Designing a minibinder against L-rhamnose mutarotase

The target is a bacterial L-rhamnose mutarotase: MEIRNQESRISNSQEQSMFSRGLCMKLRPGCYAEYKRYHDELWPELAKSMSDNDVSMAIFRHGDRLFLHTAAPSEEHWARSRNVDVLDKWHEVMKALLETDENGEIIFDDLETAFEFGIFKD

The starting binder is: GPSPEEILERSDRVARRSRLVLRDMARHLEERAAAGEADSEATAAARRRYARESRKFRRFLRLTRRFARGESTEAEDRELLSLQRRFNRWI

Computed backbone of the complex, before any changes:
Amino acid sequence: MEIRNQESRISNSQEQSMFSRGLCMKLRPGCYAEYKRYHDELWPELAKSMSDNDVSMAIFRHGDRLFLHTAAPSEEHWARSRNVDVLDKWHEVMKALLETDENGEIIFDDLETAFEFGIFKD
Amino acid sequence: GPSPEEILERSDRVARRSRLVLRDMARHLEERAAAGEADSEATAAARRRYARESRKFRRFLRLTRRFARGESTEAEDRELLSLQRRFNRWI
């Protein structure tokens, strides 16, 4: 068996840092179905911004909590993906579905990294 | 709740990463002007967004400094945490 993706694997294993982060959010009561629909039908401008900047993202649900992991080749890739014209409107929609603070900002709890391996190592 | 050390560490991360987003916004406005789009509605909207976020970011930096010096009020601390959450949507 040839060493699978030797060039790609070697490149990935030699890169010092992927940017990654974990976040926790809380759904407002009864909002998961609408939250999922907005993500299943993600606005094309948001999807393009993430694809253009090599952003990967997965969101997992447990009860009324959502756990987000995102990764990009660098913090700059991530930062560029946030500069998209519709992001403010997207956040206004999300504020109706997710718990916010007294000033209406969505409460994102940073997750402490317990372990990373492979392309996420750093 | 988070310790003062955790709050300041979060501010450092938020500041570094938010500067990247703000820098990209400014670069994008320069590109629009160079392309002859300085007067478009899209450019006007982007300029307003950049101005708004820059003002909030300066406030965030000011509140972080006051917190670090032990000079902040309880209301200012709540505002700092809220601004951290706002900018956390970028990072």

All structures here are modeled, and every effect on binding is a prediction, not a measurement.

What happens when the starting binder, the first reference, receives R17Y/L20E/R86Q/R89A? Predicted binding is greatly reduced. In the reference, R17, R86 and R89 form salt bridges with target E75, E105 and D88, respectively, and L20 lies against target E75 and A79. The candidate removes those positive charges and puts an acid near E75, which may be costly. It cannot be placed reliably on the target, and no single change can be blamed.

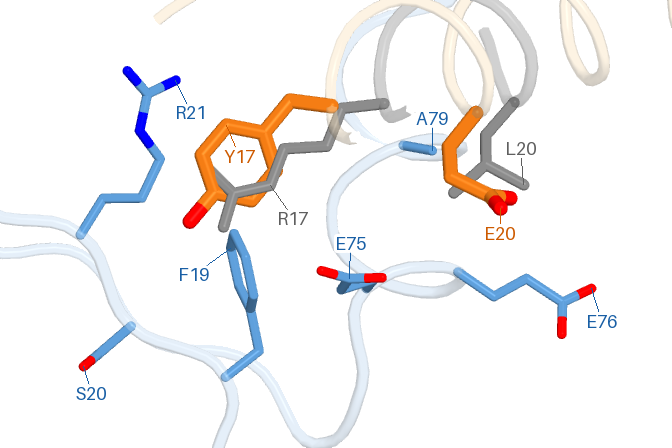
R17Y and L20E near target F19, R21, E75 and A79, with old side chains gray, new ones orange and target residues blue. Throughout, dashed lines are the polar contacts of just the one model drawn; the text goes by what most predictions agree on, which may be fewer bonds.

What does R78N, in the binder's third helix, do? Predicted binding is essentially unchanged, and the reference stays. The arginine forms a salt bridge with target E102, which the shorter, neutral asparagine only grazes. That bridge appears dispensable, perhaps because water competes well for exposed charges.

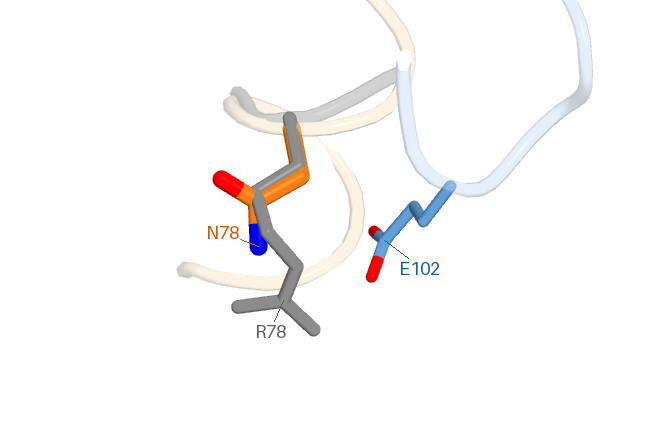
R78N beside target E102.

How does R86Q/N88K/I91V, near the binder's C-terminus, fare? The predicted effect is negative. In the reference, R86 pairs with target E105, N88 hydrogen-bonds to target R21 and D110, and I91 rests against R21. Lysine could disrupt the asparagine's hydrogen bonds and repel R21, but the candidate's placement is too uncertain to confirm this.

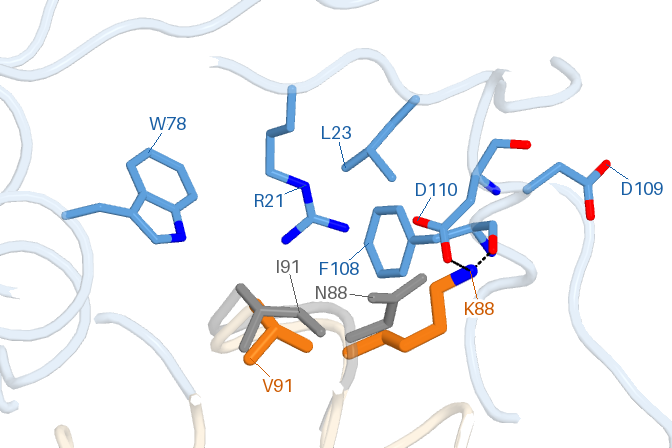
N88K and I91V among target R21, W78, F108 and D110.

What follows from D24V in the binder's first helix? It is predicted to strengthen binding, and the candidate becomes the reference. Aspartate hydrogen-bonds to target N83, whereas valine nestles against target A79 and R80. A small nonpolar group probably suits alanine's methyl and arginine's hydrocarbon stem, and it costs less to remove from water. Other contacts shift too: binder R17 and V21 now touch target W78, while binder W90 leaves target R82.

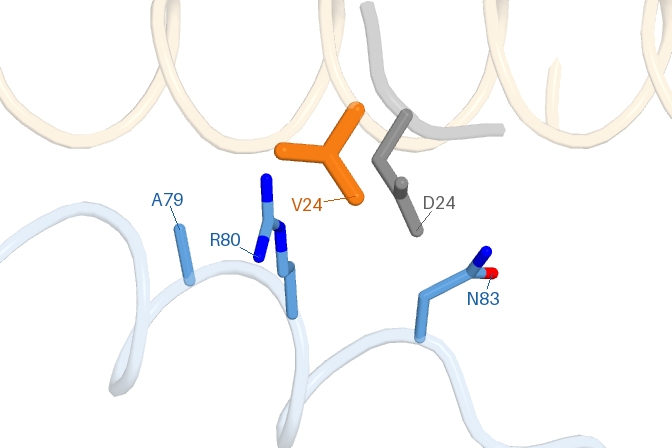
D24V beside target A79, R80 and N83.

With V24 in place, what does R13V/L20Q/R86G/I91T do? Predicted binding stays about level, so the changes are not kept. Positions 13 and 86 lose their salt bridges to target D110 and E105, and Q20 touches target E75 but no longer A79. I91, which in this reference sits among target L46, M50, M57 and W90, becomes a threonine making backbone hydrogen bonds to target R21 and W78. These bonds, and a new bridge from binder R17 to target D110, may offset the losses.

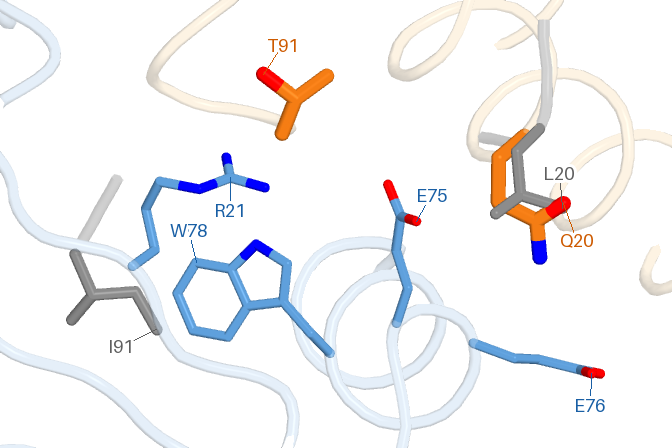
I91T and L20Q near target R21, E75, E76 and W78, with the old binder laid onto the new pose.

What is the effect of W90A in the binder's tail? The predicted effect is neutral, and the reference stands. Tryptophan contacts target R21, L23, L68, T70, W78 and F108. Alanine retains only the F108 contact and a backbone hydrogen bond to target H91. New hydrogen bonds from binder N88 to target R21 and F108 may compensate, so a large contact surface need not mark an essential side chain.

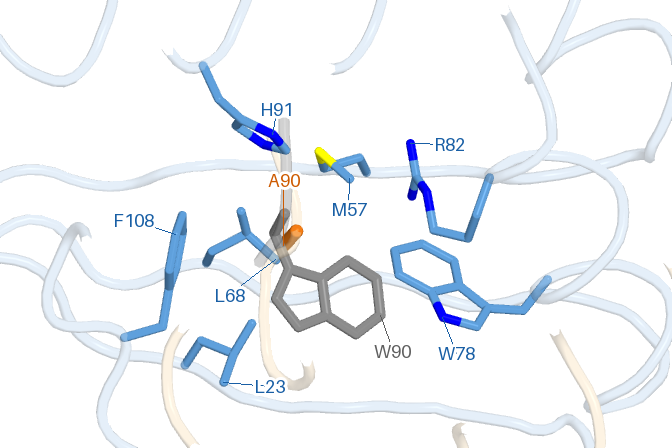
W90A among target L23, L68, W78, H91 and F108.

How does R49K, in the binder's second helix, compare? This change is predicted to weaken binding. Arginine forms a salt bridge with target D85, but lysine pairs with target D88 instead, and binder M25 loses contact with target N83. Since the charge is preserved, the reach and hydrogen-bonding geometry of arginine are probably what suit this target loop.

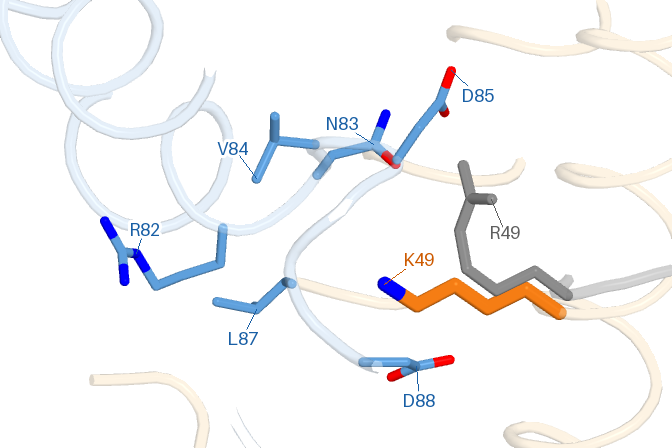
R49K near target N83, D85 and D88.

What about V24A/R52K/R78L, with a change in each binder helix? The predicted effect is strongly negative. A24 still touches target R80 but not A79, which binder L20 also leaves. K52 and L78 lose the arginines' salt bridges to target D88 and E102. Because R78N gave up the E102 bridge without predicted cost, positions 24 and 52 are the likelier causes, although these changes are not tested separately.

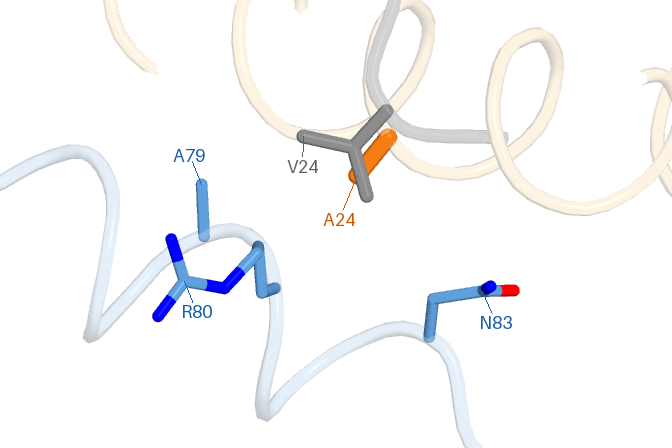
V24A beside target A79, R80 and N83.

How does the binder respond to L20F/R49Y/R78H/I91V? Predicted binding falls sharply, and no dependable bound arrangement emerges. Phenylalanine adds bulk where leucine meets target E75 and A79. Tyrosine cannot reproduce the salt bridge to target D85, histidine is a poor substitute opposite target E102, and valine offers less surface to target L46, M50, M57 and W90. The loss of R49 echoes the previous result at that position, but any of these could contribute.

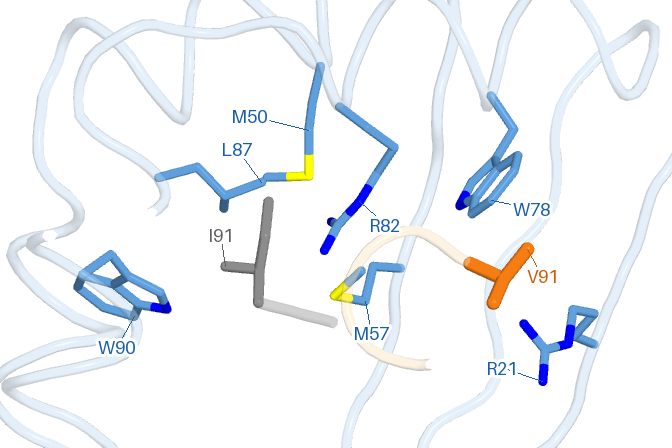
I91V near target M50, M57, L87 and W90, with the variant laid onto the earlier design's pose.

What does L20K do in the binder's first helix? Predicted binding is reduced. Lysine gains a salt bridge with target E75 but gives up leucine's contact with A79. Elsewhere, binder R17 leaves target W78, M25 leaves target N83, and N88 loses its hydrogen bond to target D110. The new charge pair apparently fails to repay these losses.

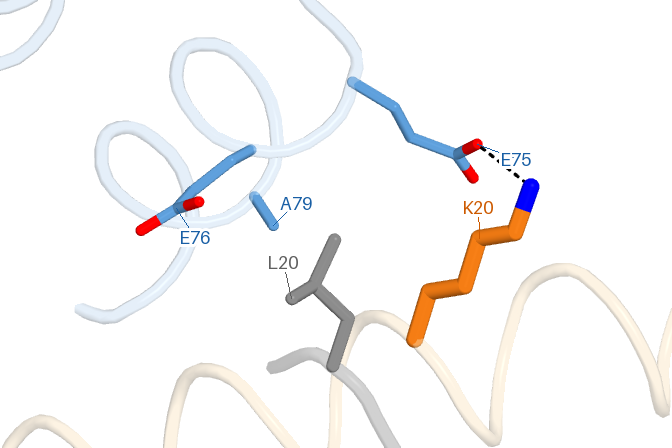
L20K beside target E75, E76 and A79.

What comes of R17L/L20F/R86Y? Together they are predicted to weaken binding greatly. The changes remove the salt bridges from R17 to target E75 and from R86 to target E105, and again place a ring where leucine meets target A79. The modeled complex is too uncertain to show new contacts. Both L20F candidates fare badly, which suggests crowding without proving it.

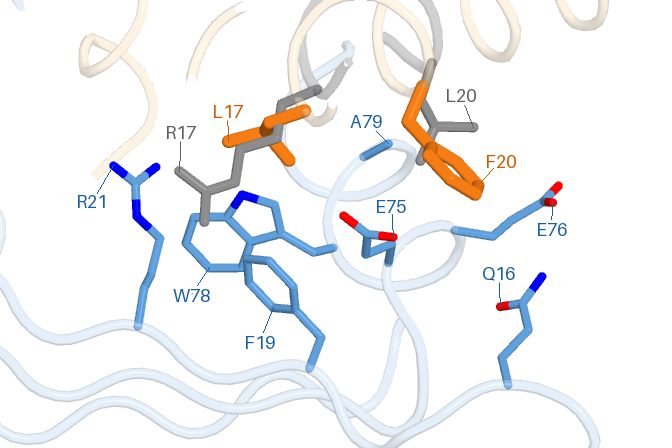
R17L and L20F near target R21, E75, W78 and A79.

How does V21D, in the binder's first helix, turn out? The predicted effect is positive, and this candidate is the new reference. Valine touches target W78 and A79, while aspartate forms a salt bridge with target R82. Binder F87 also gains a backbone hydrogen bond to R82, though M25 loses contact with target N83. The trade is the reverse of D24V, and it probably pays because an opposite charge is within reach here.

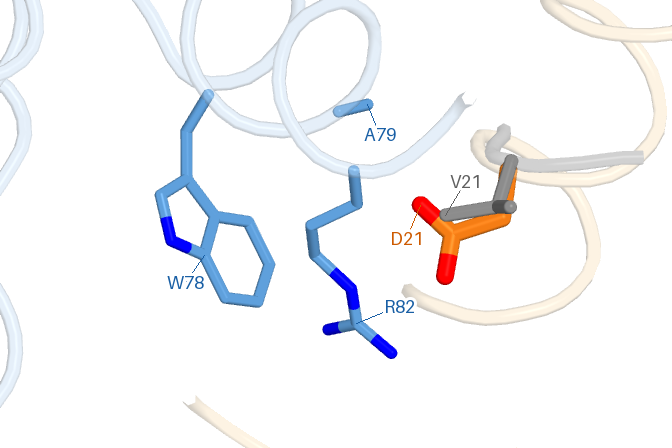
V21D near target W78, A79 and R82.

Building on D21 and V24, what does R16E/R17Q/H28D/I91F do? Predicted binding is improved, and the whole set is carried forward. Q17 hydrogen-bonds to target R21, replacing an arginine that sat close to that like charge. D28 hydrogen-bonds to target N83, which histidine only brushed. F91 keeps isoleucine's contacts with target M50 and M57 and trades target W90 for L46 and L87, a greasy setting that suits a ring. E16, however, loses the salt bridge to target E75. Relieved repulsion and fuller packing are plausible reasons, but the credit cannot be divided.

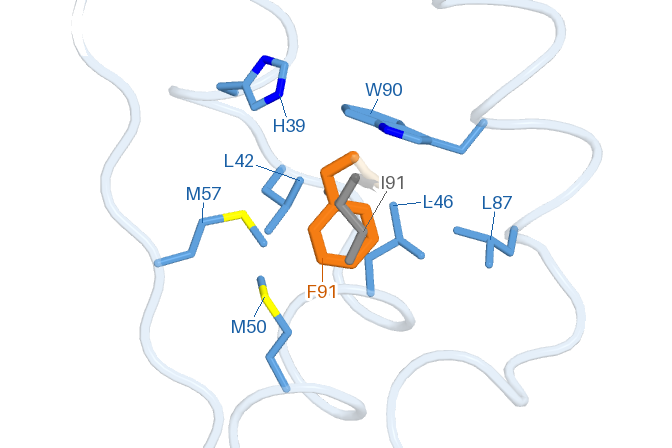
I91F among target L46, M50, M57, L87 and W90.

What is the result of R86F in the binder's third helix? Predicted binding barely moves, and the reference is retained. Phenylalanine still lies against target E105 but cannot form arginine's salt bridge. Together with the neutral candidate containing R86G, this suggests that the charge matters little.

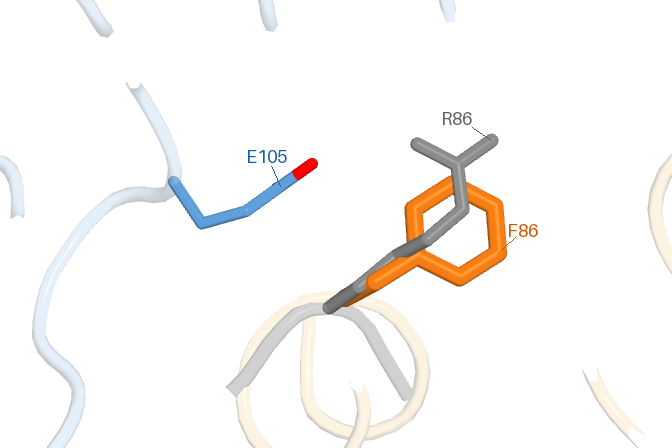
R86F beside target E105.

And what of R62E/R86F/W90A? The combination is predicted to strengthen binding and becomes the reference. Position 62, in the second helix, has no lasting target contact before or after, and F86 again touches target E105. A90 gives up tryptophan's contacts with target L23, M57 and L68 but keeps W78 and the backbone bond to H91. Binder F91 now also reaches target S81 and R82, and L20 reaches target E76.

The smaller residue at 90 may let the tail settle differently. Yet R86F alone was neutral, as was W90A on an earlier reference, and R62E is never tested alone, so the source of the gain is unresolved.

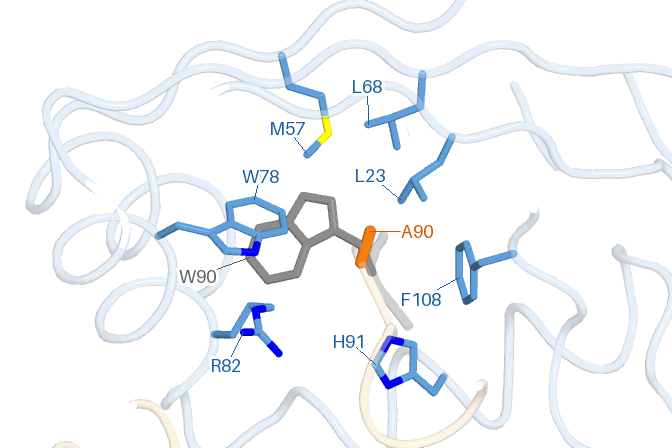
W90A among target L23, M57, L68, W78 and H91.

What happens with E31R/D39K/A44L, spanning the binder's first helix, the following loop and the second helix? The predicted effect is negligible, and the changes are dropped. None of these positions holds a steady contact with the target in either form, which probably explains why even charge reversals are tolerated.

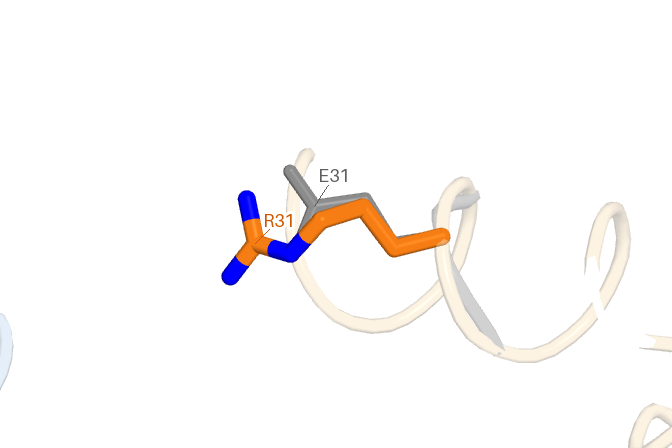
E31R, with no target residue close enough to be drawn.

What does A44L do by itself? Predicted binding is again about the same, so the reference stays. Neither alanine nor leucine engages the target from this part of the second helix, leaving the added nonpolar surface without a partner there.

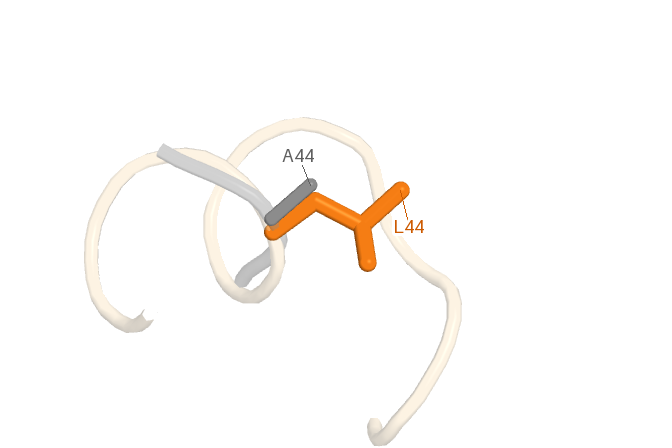
A44L, with no target residue near enough to show.

The best design overall is the reference produced by R62E/R86F/W90A, which also carries D24V, V21D and R16E/R17Q/H28D/I91F. Its interface is modeled with confidence, and its predicted binding is far better than that of the starting binder.

Its sequence is: GPSPEEILERSDRVAEQSRLDLRVMARDLEERAAAGEADSEATAAARRRYARESRKFRRFLELTRRFARGESTEAEDRELLSLQRFFNRAF

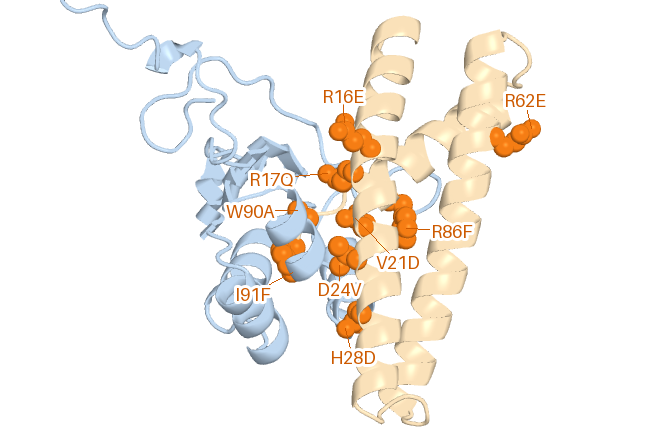
The whole final complex, with the target pale blue, the binder pale orange and side chains that differ from the start as orange spheres.

What, then, does this target want from a binder? The best-supported preferences come from single changes. The predictions favor valine at binder position 24 against target A79 and R80, aspartate at 21 opposite target R82, arginine over lysine at 49 for target D85, and leucine over lysine at 20 beside target E75 and A79.

With less certainty, since the evidence comes from combined changes, they favor phenylalanine at 91 among target L46, M50, M57 and L87, a neutral polar side chain at 17 near target R21, and a hydrogen-bond acceptor at 28 for target N83. Binder R52, paired with target D88, and N88, bonded to target R21 and D110, also seem worth keeping. Binder R10, R32, S82, R85 and R89 add polar contacts, but their individual value is untested.

The salt bridges at binder positions 78 and 86 and the tryptophan at 90 appear optional, and changes at 31, 39 and 44 bring no predicted gain. The predictions argue against lysine at 20 or 49 and, more tentatively, against an acid or aromatic ring at 20, a large hydrophobic residue at 17, alanine at 24 and valine at 91. Overall, they favor nonpolar groups fitted to the target's nonpolar patches and charges placed where they do not cost that fit.